# Reading a Nanobody Interface on an HPr Domain

One arginine stands out on this target, an HPr domain-containing protein from Pseudomonadota. It lies beside a greasy patch of isoleucine and methionine, and the starting nanobody meets it with an aspartate, negative against positive. What does each neighbouring position need? Every structure and outcome here is a structure prediction model's opinion of the interface, computed and never measured at the bench.

Target sequence: MYGRSAPICFHHRGAGLPFSVTGTDGPGGPSRPLPRIHSGASVKLEREIEVINRLGLHARACASLVKAAVQFSSTIALKHDGQSCDAKSIMGLMMLAATQGTRLTLVVEGEDSQQAVSRIVELFSDRFGEEE

Starting nanobody: QVQLVESGGGLVQPGGSLRLSCAASGFSENVLLEGWFRQDPGKEREFVAALDVSTGQTAYADSVKGRFTISRDNAKNTLYLQMNNPKPEDTAVYYCARLEDSPGYDYYDDWDYWGQGTQVTVSS

In silico complex, binder last:
Amino acid sequence: MYGRSAPICFHHRGAGLPFSVTGTDGPGGPSRPLPRIHSGASVKLEREIEVINRLGLHARACASLVKAAVQFSSTIALKHDGQSCDAKSIMGLMMLAATQGTRLTLVVEGEDSQQAVSRIVELFSDRFGEEE
Amino acid sequence: QVQLVESGGGLVQPGGSLRLSCAASGFSENVLLEGWFRQDPGKEREFVAALDVSTGQTAYADSVKGRFTISRDNAKNTLYLQMNNPKPEDTAVYYCARLEDSPGYDYYDDWDYWGQGTQVTVSS
């Protein structure tokens, strides 16, 4: 069974809700079920990030992002304009064609999701190691 | 140093076919991506197709989907672009390009190596 279109991107469930890292526990509130949250449970995190390097997600930047993303067991997706693609796929990332100034939603789900978010956010913030 | 040499360009009728080749030679690191780009005089270089060498996954510009097919012969270290049903707007100089894995970050251009280009002209 062949996927002819870039099958690496996933549909998202409507507008991504940006949220800061507030911990790995469930939603806040006075009655939050802290005791039922297992350490190492699969956690889904979302974060807005911006492409700030001059060349954007060009081939070299995509290669750097994939190299970082594959170190984690979590699923890692980037969303833009209703499209979602696997950050572990260099082809998927290239097809986003994200330029400088593009805002993306980073969606990470897995046991190491917090570490993955931290690493990916750092990579974007560091302009993928590019001077501009 | 890797050298990329395109061949197979020329004149083709609309609705015909043409196959471009890109032979790579020289010392090489692990190849991540190979791709085809095209450029009209005075315009920016345009993405056409790319291939992930390790997985075989491909991507195409919308303007060529269903008509062009990128492929690779690993034994010959040669990348191909099969151009079926070409249109006059496909007239351009076609370049192959390669991205290799490297031990660290580089601050130069997007793709590591480029060919010299081969002209494709689609006439009525």

Residues are numbered sequentially along each chain, not by an antibody scheme. The arginine is target R60, and the patch is target I90, M91 and M94. On the binder, CDR1 offers L33 to I90, and CDR2 offers A50, Q57 and A59 to M91. CDR3 brings L99, E100, D110, W111 and D112 to the region around A59 and R60. Each round tests substitutions on the baseline, the best design so far.

## The arginine and the CDR3 loop

Problem 1. The baseline is the starting design. Q57->W/D112->W changes two loops at once. In CDR2, Q57 rests against target I8 and M91; in CDR3, D112 forms a salt bridge with target R60. Can two large aromatic rings take over?

Solution 1. The double variant is far less likely to bind, by the model, and the baseline stays. No reliable placement emerges for either tryptophan, so there are no new contacts to read. A likely factor is that tryptophan has no charge to pair with R60, though the two substitutions are not separated.

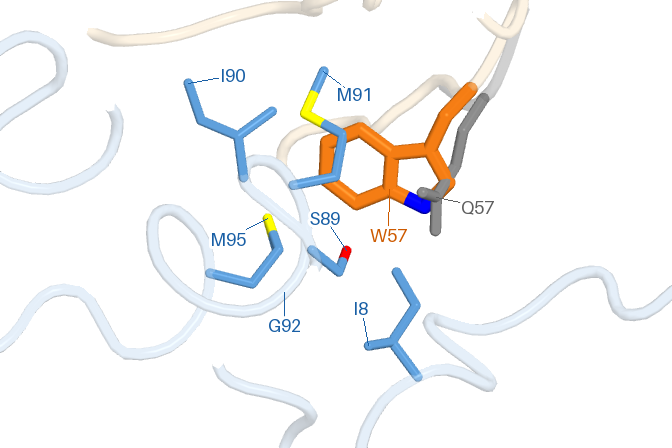
Close-up of Q57->W with the variant laid onto the earlier design's pose, the old side chain gray, the new one orange, and target residues including I8, S89, I90 and M91 blue. The close-ups each come from a single predicted structure, whose polar contacts are dashed; the text follows the consensus of the predictions, so the two can differ.

Problem 2. Y105->K/D110->H/D112->A falls entirely in CDR3. Y105 has no steady partner on the target. D110 lies against target H58 and hydrogen-bonds to the backbone of A59, while D112 holds its salt bridge with R60. What happens when both acids go?

Solution 2. By the model, this variant is far less likely to bind, and the baseline is unchanged. Again the prediction settles on no trustworthy pose. Losing two negative charges near R60 probably hurts, but the lysine came along too and its share is unknown.

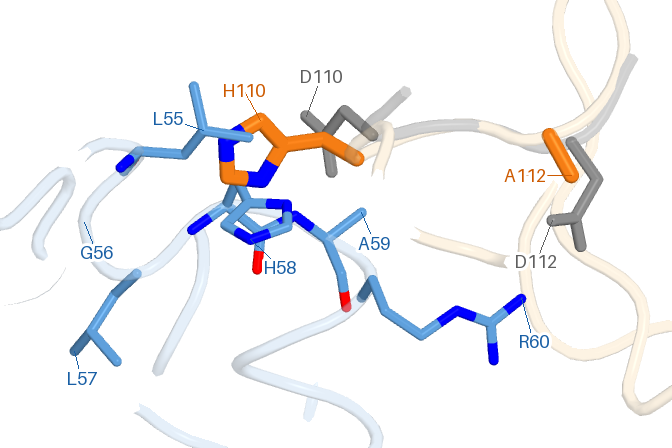
Close-up of D110->H and D112->A, with the variant laid onto the earlier design's pose and target residues including H58, A59 and R60 drawn.

Problem 3. E29->D/G104->D substitutes one residue in CDR1 and one in CDR3. Neither E29 nor G104 steadily touches the target. Does a change away from the contacts matter?

Solution 3. The variant is about as likely to bind as before, by the model, so neither substitution is kept. Both new aspartates also lack steady target contacts, although the pose moves somewhat. With nothing touching before or after, a flat result is unsurprising.

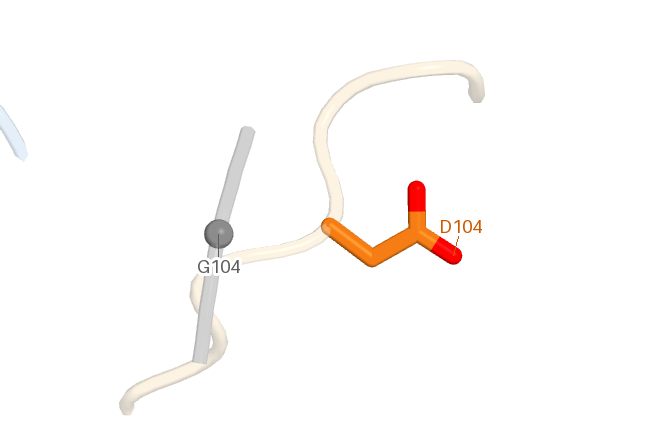
Close-up of G104->D, with no target residue close enough to be drawn.

## The S89 edge and the methionine patch

Problem 4. Q57->E/Y107->H pairs CDR2 with CDR3. Q57 still lies on target I8 and M91, and Y107 just grazes target E131. Is a negative charge welcome at 57?

Solution 4. The pair is more likely to bind, by the model, and both substitutions enter the baseline. E57 now hydrogen-bonds to target S89 and keeps M91, giving up I8; H107 lightly touches R60 as the pose shifts. The polar link to S89 may help, but the histidine's part cannot be told apart.

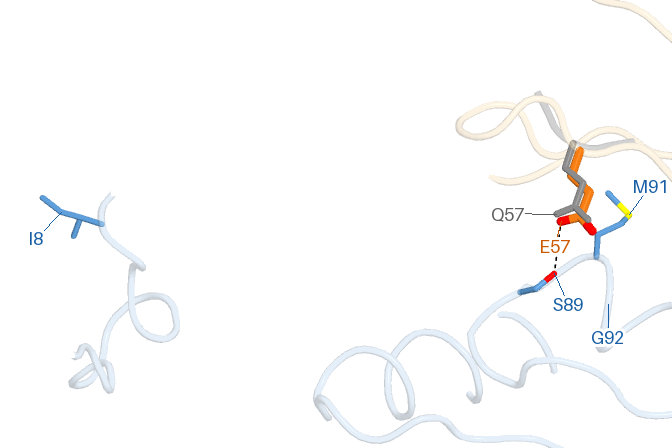
Close-up of Q57->E, with target I8, S89, M91 and G92 drawn.

Problem 5. L32->I/L33->M reshapes CDR1 without adding charge. L32 makes only slight contact with target A63, while L33 sits against target I90 and M94. Does the exact shape of a greasy side chain count here?

Solution 5. By the model, the new pair is more likely to bind, and the baseline takes both. M33 reaches M91 as well as I90 and M94, and I32 lightly touches R60, A63 and I90. Elsewhere, D52 gains contact with I90, and D110 a hydrogen bond to H58. Methionine's long, flexible, hydrophobic chain plausibly suits this patch.

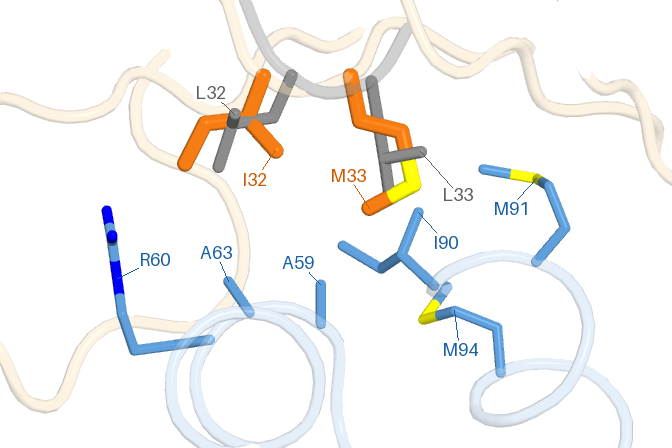
Close-up of L33->M and L32->I, with target residues including A63, I90, M91 and M94 drawn.

Problem 6. A50->L/L99->M enlarges one hydrophobic residue in CDR2 and swaps another in CDR3. A50 touches target M91; L99 covers target A59 and R60. Is there room for more greasy surface?

Solution 6. The model rates the variant about as likely to bind, so the baseline stands. L50 adds I8 to its M91 contact, and M99 keeps both of its partners. The shifted pose brings I32 to A63, F37 to I8 and Y108 to L55, but A59 leaves M91 and M95, and W111 leaves target A59. Perhaps the gains and losses cancel.

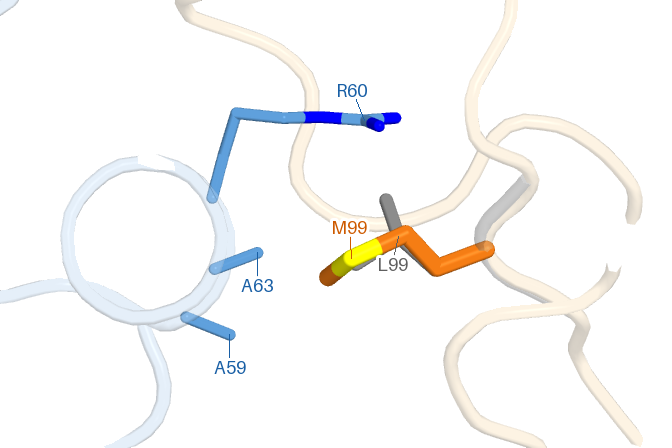
Close-up of L99->M, with the old binder laid onto the new pose and target A59, R60 and A63 drawn.

Problem 7. L51->V/D109->E makes two conservative swaps. L51, in CDR2, only brushes target M91, and D109, in CDR3, brushes H58 and R60. Do small changes at light contacts register?

Solution 7. This variant comes out level with the baseline, about as likely to bind by the model, and is not adopted. V51 still brushes M91, whereas E109 has no steady contact. I32 gains A63 and M33 gains target A59. The contacts do not explain why these differences leave the prediction flat.

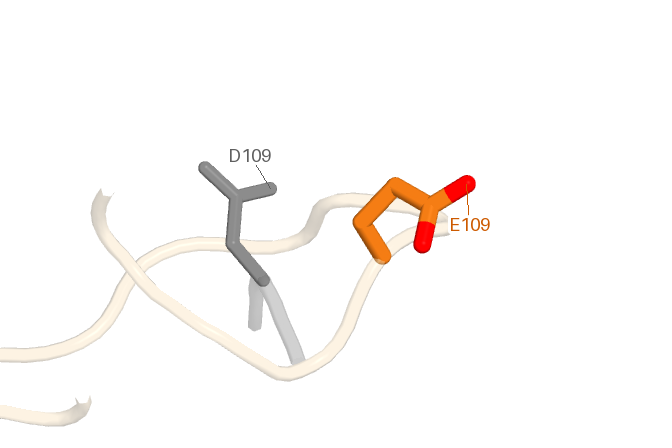
Close-up of D109->E, with the old binder laid onto the new pose and no target residue close enough to be drawn.

Problem 8. M33->I/A59->G trims two residues facing the patch. M33 lies on target I90, M91 and M94; the binder's A59 touches M91 and M95. How much does this surface depend on their size?

Solution 8. The trimmed pair is about as likely to bind, by the model, and the baseline does not change. I33 keeps all three of its partners, while G59 has only a faint contact with M91. W111 picks up M94. Isoleucine is also hydrophobic, which may be why it holds the patch.

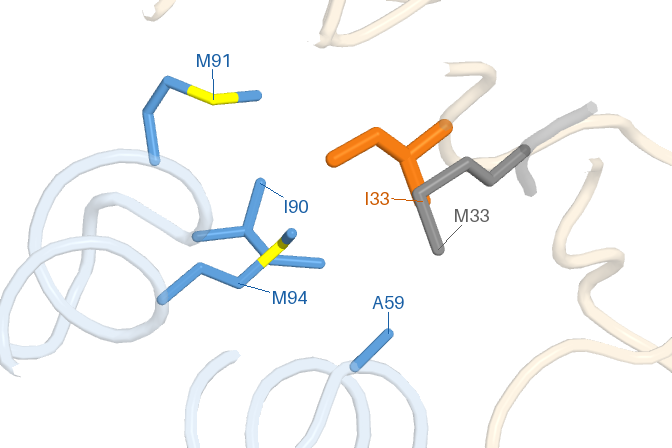
Close-up of M33->I, with target A59, I90, M91 and M94 drawn.

Problem 9. E57->R/Y105->S reverses a charge in CDR2 and shortens a side chain in CDR3. E57 hydrogen-bonds to target S89 and rests on M91, and Y105 lacks a steady contact. Will position 57 accept a positive charge?

Solution 9. Binding becomes far less likely, by the model, and neither substitution is kept. R57 has only slight contact with S89 and M91, and S105 just meets R60. The lost hydrogen bond is one plausible cause, though this round alone cannot clear the serine.

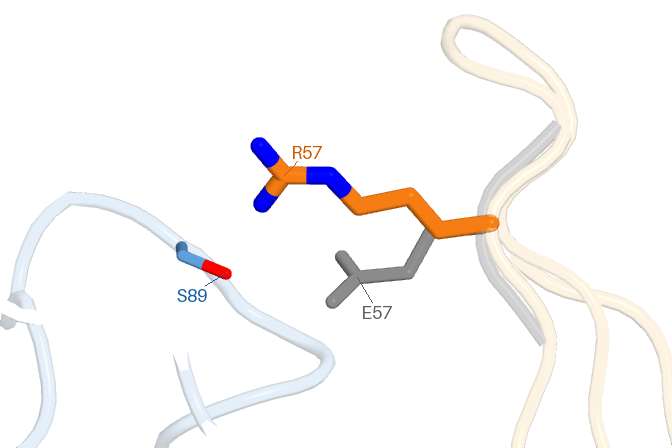
Close-up of E57->R, with the old binder laid onto the new pose and target S89 drawn.

Problem 10. L51->I/L99->M/Y105->S combines a CDR2 swap with two in CDR3. L51 brushes target M91, L99 lies on A59 and R60, and Y105 has no steady partner. Two of these substitutions have appeared before, in other company. What do they do together?

Solution 10. The trio is more likely to bind, by the model, and all three join the baseline. I51 and M99 keep the old partners, and S105 skims R60. As the pose shifts, I32 gains A63, while M33 and the framework residue F47 gain F10; A59 loses M95, D110 loses H58 packing, and W111 loses target A59. The contacts single out no one substitution, but Y105->S is evidently tolerable here, which makes E57->R the likelier culprit in round 9.

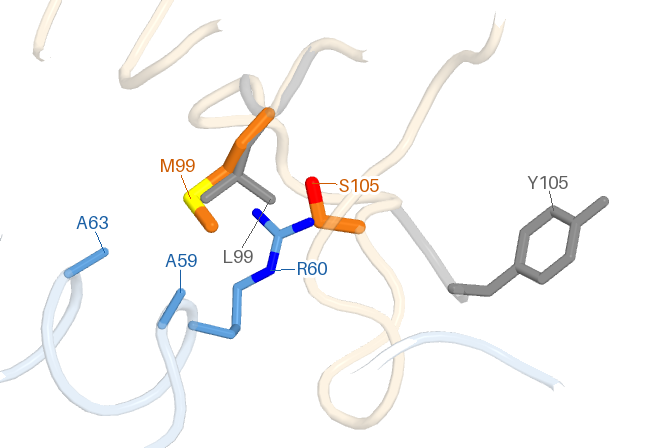
Close-up of L99->M and Y105->S, with the old binder laid onto the new pose and target A59, R60 and A63 drawn.

## The loop from H11 to R60

Problem 11. I32->Y/M33->R/D110->P alters CDR1 and CDR3. I32 touches target A63, and M33 covers F10, I90, M91 and M94. D110 is now a hub: its backbone hydrogen-bonds to H11 and R60, and its side chain to H58 and to the backbone of H11, A59 and R60. Can these positions change character?

Solution 11. By the model, the triple variant is far less likely to bind, and the baseline holds. No dependable pose is found. Arginine would bring charge to a hydrophobic patch, a probable penalty, but the three effects remain tangled.

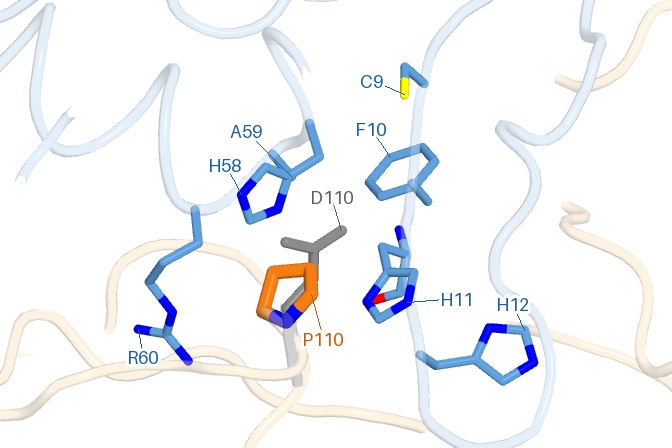
Close-up of D110->P, with the variant laid onto the earlier design's pose and target residues including H11, H58, A59 and R60 drawn.

Problem 12. E57->D/S105->N/Y108->L keeps the charge at 57 but shortens its side chain. E57 bonds to target S89 and touches M91; S105 skims R60. Y108 lies on L55, E130 and E132, with a backbone hydrogen bond to H11 and a side-chain one to the backbone of E131. Is a similar charge, or a greasy replacement, enough?

Solution 12. The variant is less likely to bind, by the model, so the baseline remains. D57 makes only weak contact with S89 and M91, N105 still skims R60, and L108 retains L55 alone. Leucine has no polar group to replace tyrosine's side-chain hydrogen bond, which may contribute.

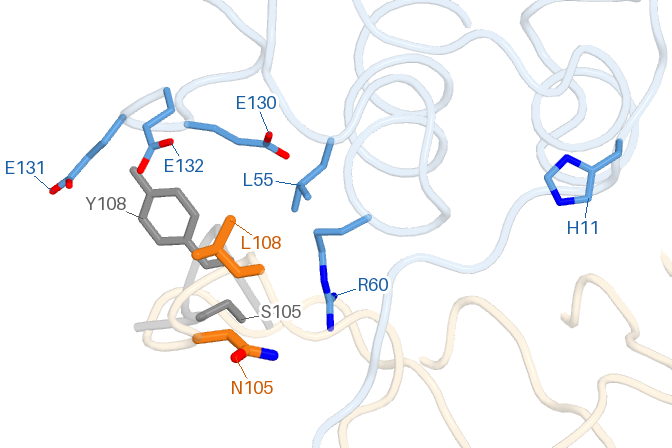
Close-up of Y108->L and S105->N, with target residues including H11, L55, E130 and E131 drawn.

Problem 13. D52->Y/D110->Q replaces an acid in CDR2 and another in CDR3. D52 sits against target I90, and D110 has its network around H11, H58, A59 and R60. Glutamine is polar, too; does it suffice?

Solution 13. The model finds this pair far less likely to bind, and the baseline stays put. Y52 keeps I90, but Q110 merely lies against H58 and A59, its hydrogen bonds gone. Glutamine's lack of negative charge may matter, with the tyrosine's effect unresolved.

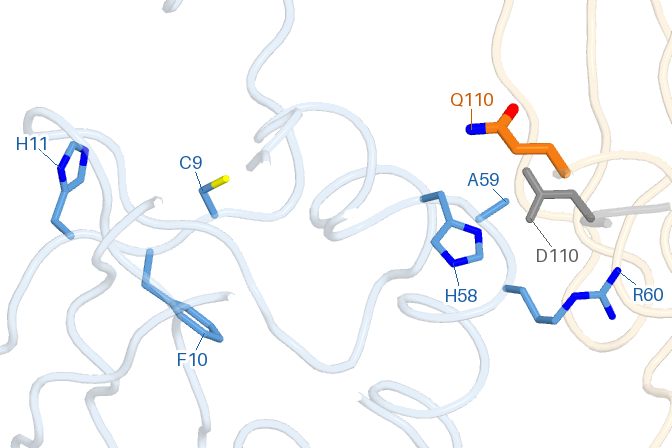
Close-up of D110->Q, with target residues including H11, H58, A59 and R60 drawn.

Problem 14. M99->F/D110->T works within CDR3. M99 covers target A59 and R60, and D110 holds the same hydrogen-bond network. Might an aromatic ring compensate for a smaller polar residue?

Solution 14. Binding is less likely, by the model, and the baseline is retained. F99 adds A63 to its contacts, yet T110 only grazes R4. Y108 gains a backbone hydrogen bond to H58 but loses its side-chain bond to E131's backbone; I32 loses A63 and M33 loses F10. The missing acid at 110 is a reasonable suspect.

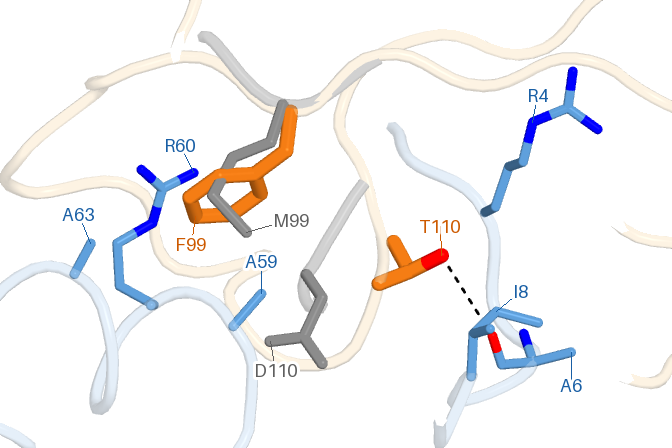
Close-up of D110->T and M99->F, with the old binder laid onto the new pose and target residues including R4, A59, R60 and A63 drawn.

## From S89 across to R60

Problem 15. E57->T/D112->E tests one polar replacement and one acid-for-acid swap. E57 bonds to target S89 and touches M91; D112 forms the salt bridge with R60. Does keeping the charge at 112 keep the prediction?

Solution 15. The variant is less likely to bind, by the model, and is set aside. E112 preserves the salt bridge, but T57 touches only M91, and I32 loses A63. The missing bond to S89 may explain part of the drop; a cost from the longer acid cannot be excluded.

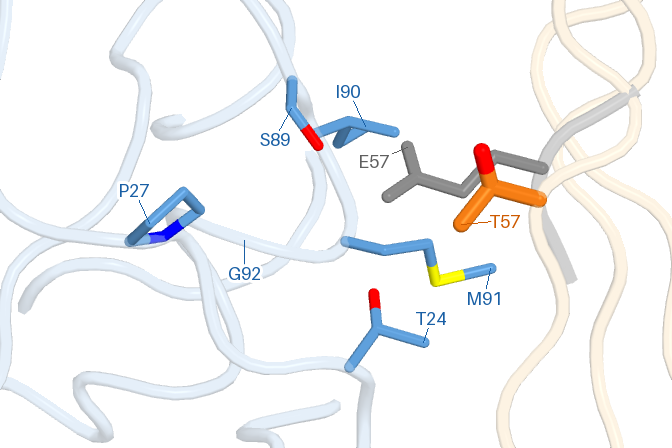
Close-up of E57->T, with target residues including S89, I90, M91 and G92 drawn.

Problem 16. D52->S/D109->E/D112->R touches three acids. D52 rests on target I90, D109 makes a backbone hydrogen bond to R60, and D112 pairs with R60 by charge. What follows when one acid becomes basic?

Solution 16. This combination is far less likely to bind, by the model, leaving the baseline as it was. S52 barely meets I90 and M91, E109 forms a salt bridge with R4, and R112 has no steady contact. D101 trades K67 for R60, while M99 and E100 lose their R60 contacts. Repulsion between R112 and R60 is a plausible reason.

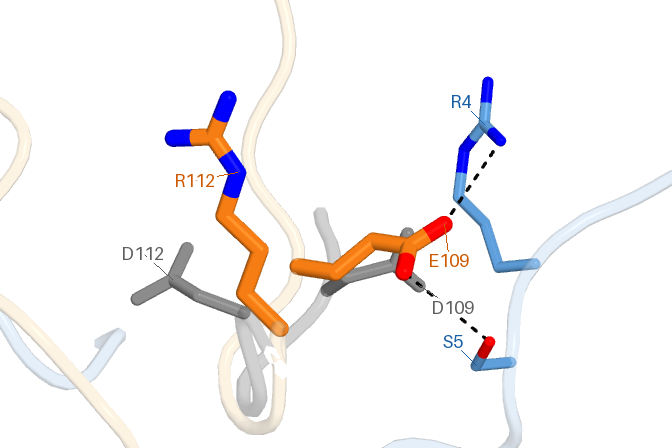
Close-up of D109->E and D112->R, with the old binder laid onto the new pose and target R4 and S5 drawn.

Problem 17. D52->L/E57->N/D106->W removes three acids. D52 lies on target I90, E57 bonds to S89 and touches M91, and D106 skims R60. Can greasy and neutral polar groups replace them?

Solution 17. Far less likely to bind, by the model, the variant is rejected. The binder adopts a different pose: L52 lies on A63 and V66, N57 hydrogen-bonds to the backbone of K88 and I90, and W106 rests on E131. New contacts evidently do not guarantee a better prediction, and no single substitution can be blamed.

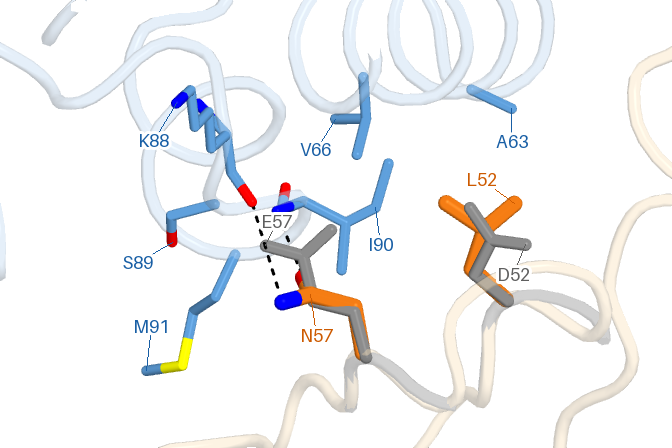
Close-up of E57->N and D52->L, with the old binder laid onto the new pose and target residues including A63, V66, S89 and M91 drawn.

Problem 18. I32->F/Y108->T/W111->L resizes three residues. I32 touches target A63, Y108 holds its contacts around H11, L55 and E130 to E132, and W111 lies on F10. Does a larger ring in CDR1 offset smaller groups in CDR3?

Solution 18. The model calls the variant far less likely to bind, and the baseline is kept. F32 reaches A63, V66 and I90, but T108 has no steady contact and L111 touches only I8. D110 gains P7 and I8, yet D109 and D110 lose their backbone hydrogen bonds to R60, and M33 loses I90. Threonine's smaller size may be why Y108's contacts vanish.

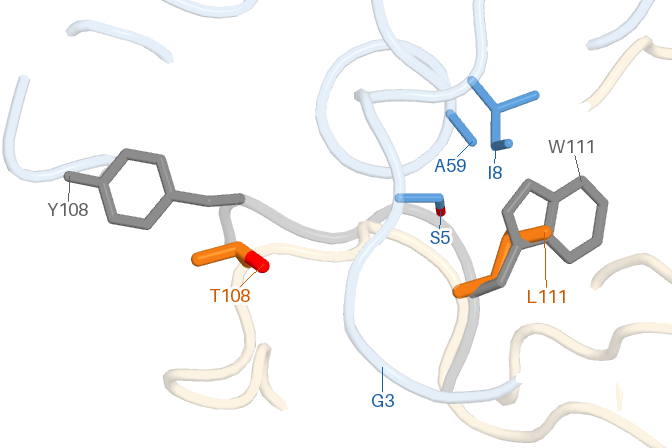
Close-up of Y108->T and W111->L, with the old binder laid onto the new pose and target G3, S5, I8 and A59 drawn.

## What this target wants from a binder

The overall best is the baseline set in round 10, carrying L32->I, L33->M, L51->I, Q57->E, L99->M, Y105->S and Y107->H. By the model, it is far more likely to bind than the starting design.

Final design: QVQLVESGGGLVQPGGSLRLSCAASGFSENVIMEGWFRQDPGKEREFVAAIDVSTGETAYADSVKGRFTISRDNAKNTLYLQMNNPKPEDTAVYYCARMEDSPGSDHYDDWDYWGQGTQVTVSS

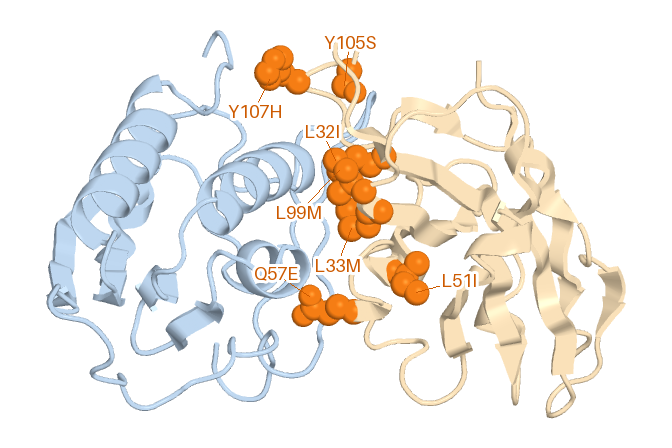
The whole final complex, target pale blue and binder pale orange, with the side chains that differ from the start as orange spheres.

The predictions favor acids facing R60. Position 112 is best left as aspartate: even glutamate, which keeps the salt bridge, came in a less favored variant. Aspartate at 110 ties together H11, H58, A59 and R60, and no variant replacing it did well. At 57, glutamate suits S89 and M91; aspartate, threonine, asparagine and arginine all appeared in weaker variants.

Against I90, M91 and M94, position 33 wants a flexible or branched hydrophobic side chain, with methionine in the best design and isoleucine about level. Position 99 accepts leucine or methionine over A59 and R60. Tyrosine at 108 appears worth keeping for its contacts near H11 and E131, and aspartate at 52 is the safer choice beside I90.

The predictions advise against basic residues at 57 or 112, charge at 33, and loss of the acid at 110. Most of these substitutions were tested in company, so each lesson is a lead to test singly, not a settled rule.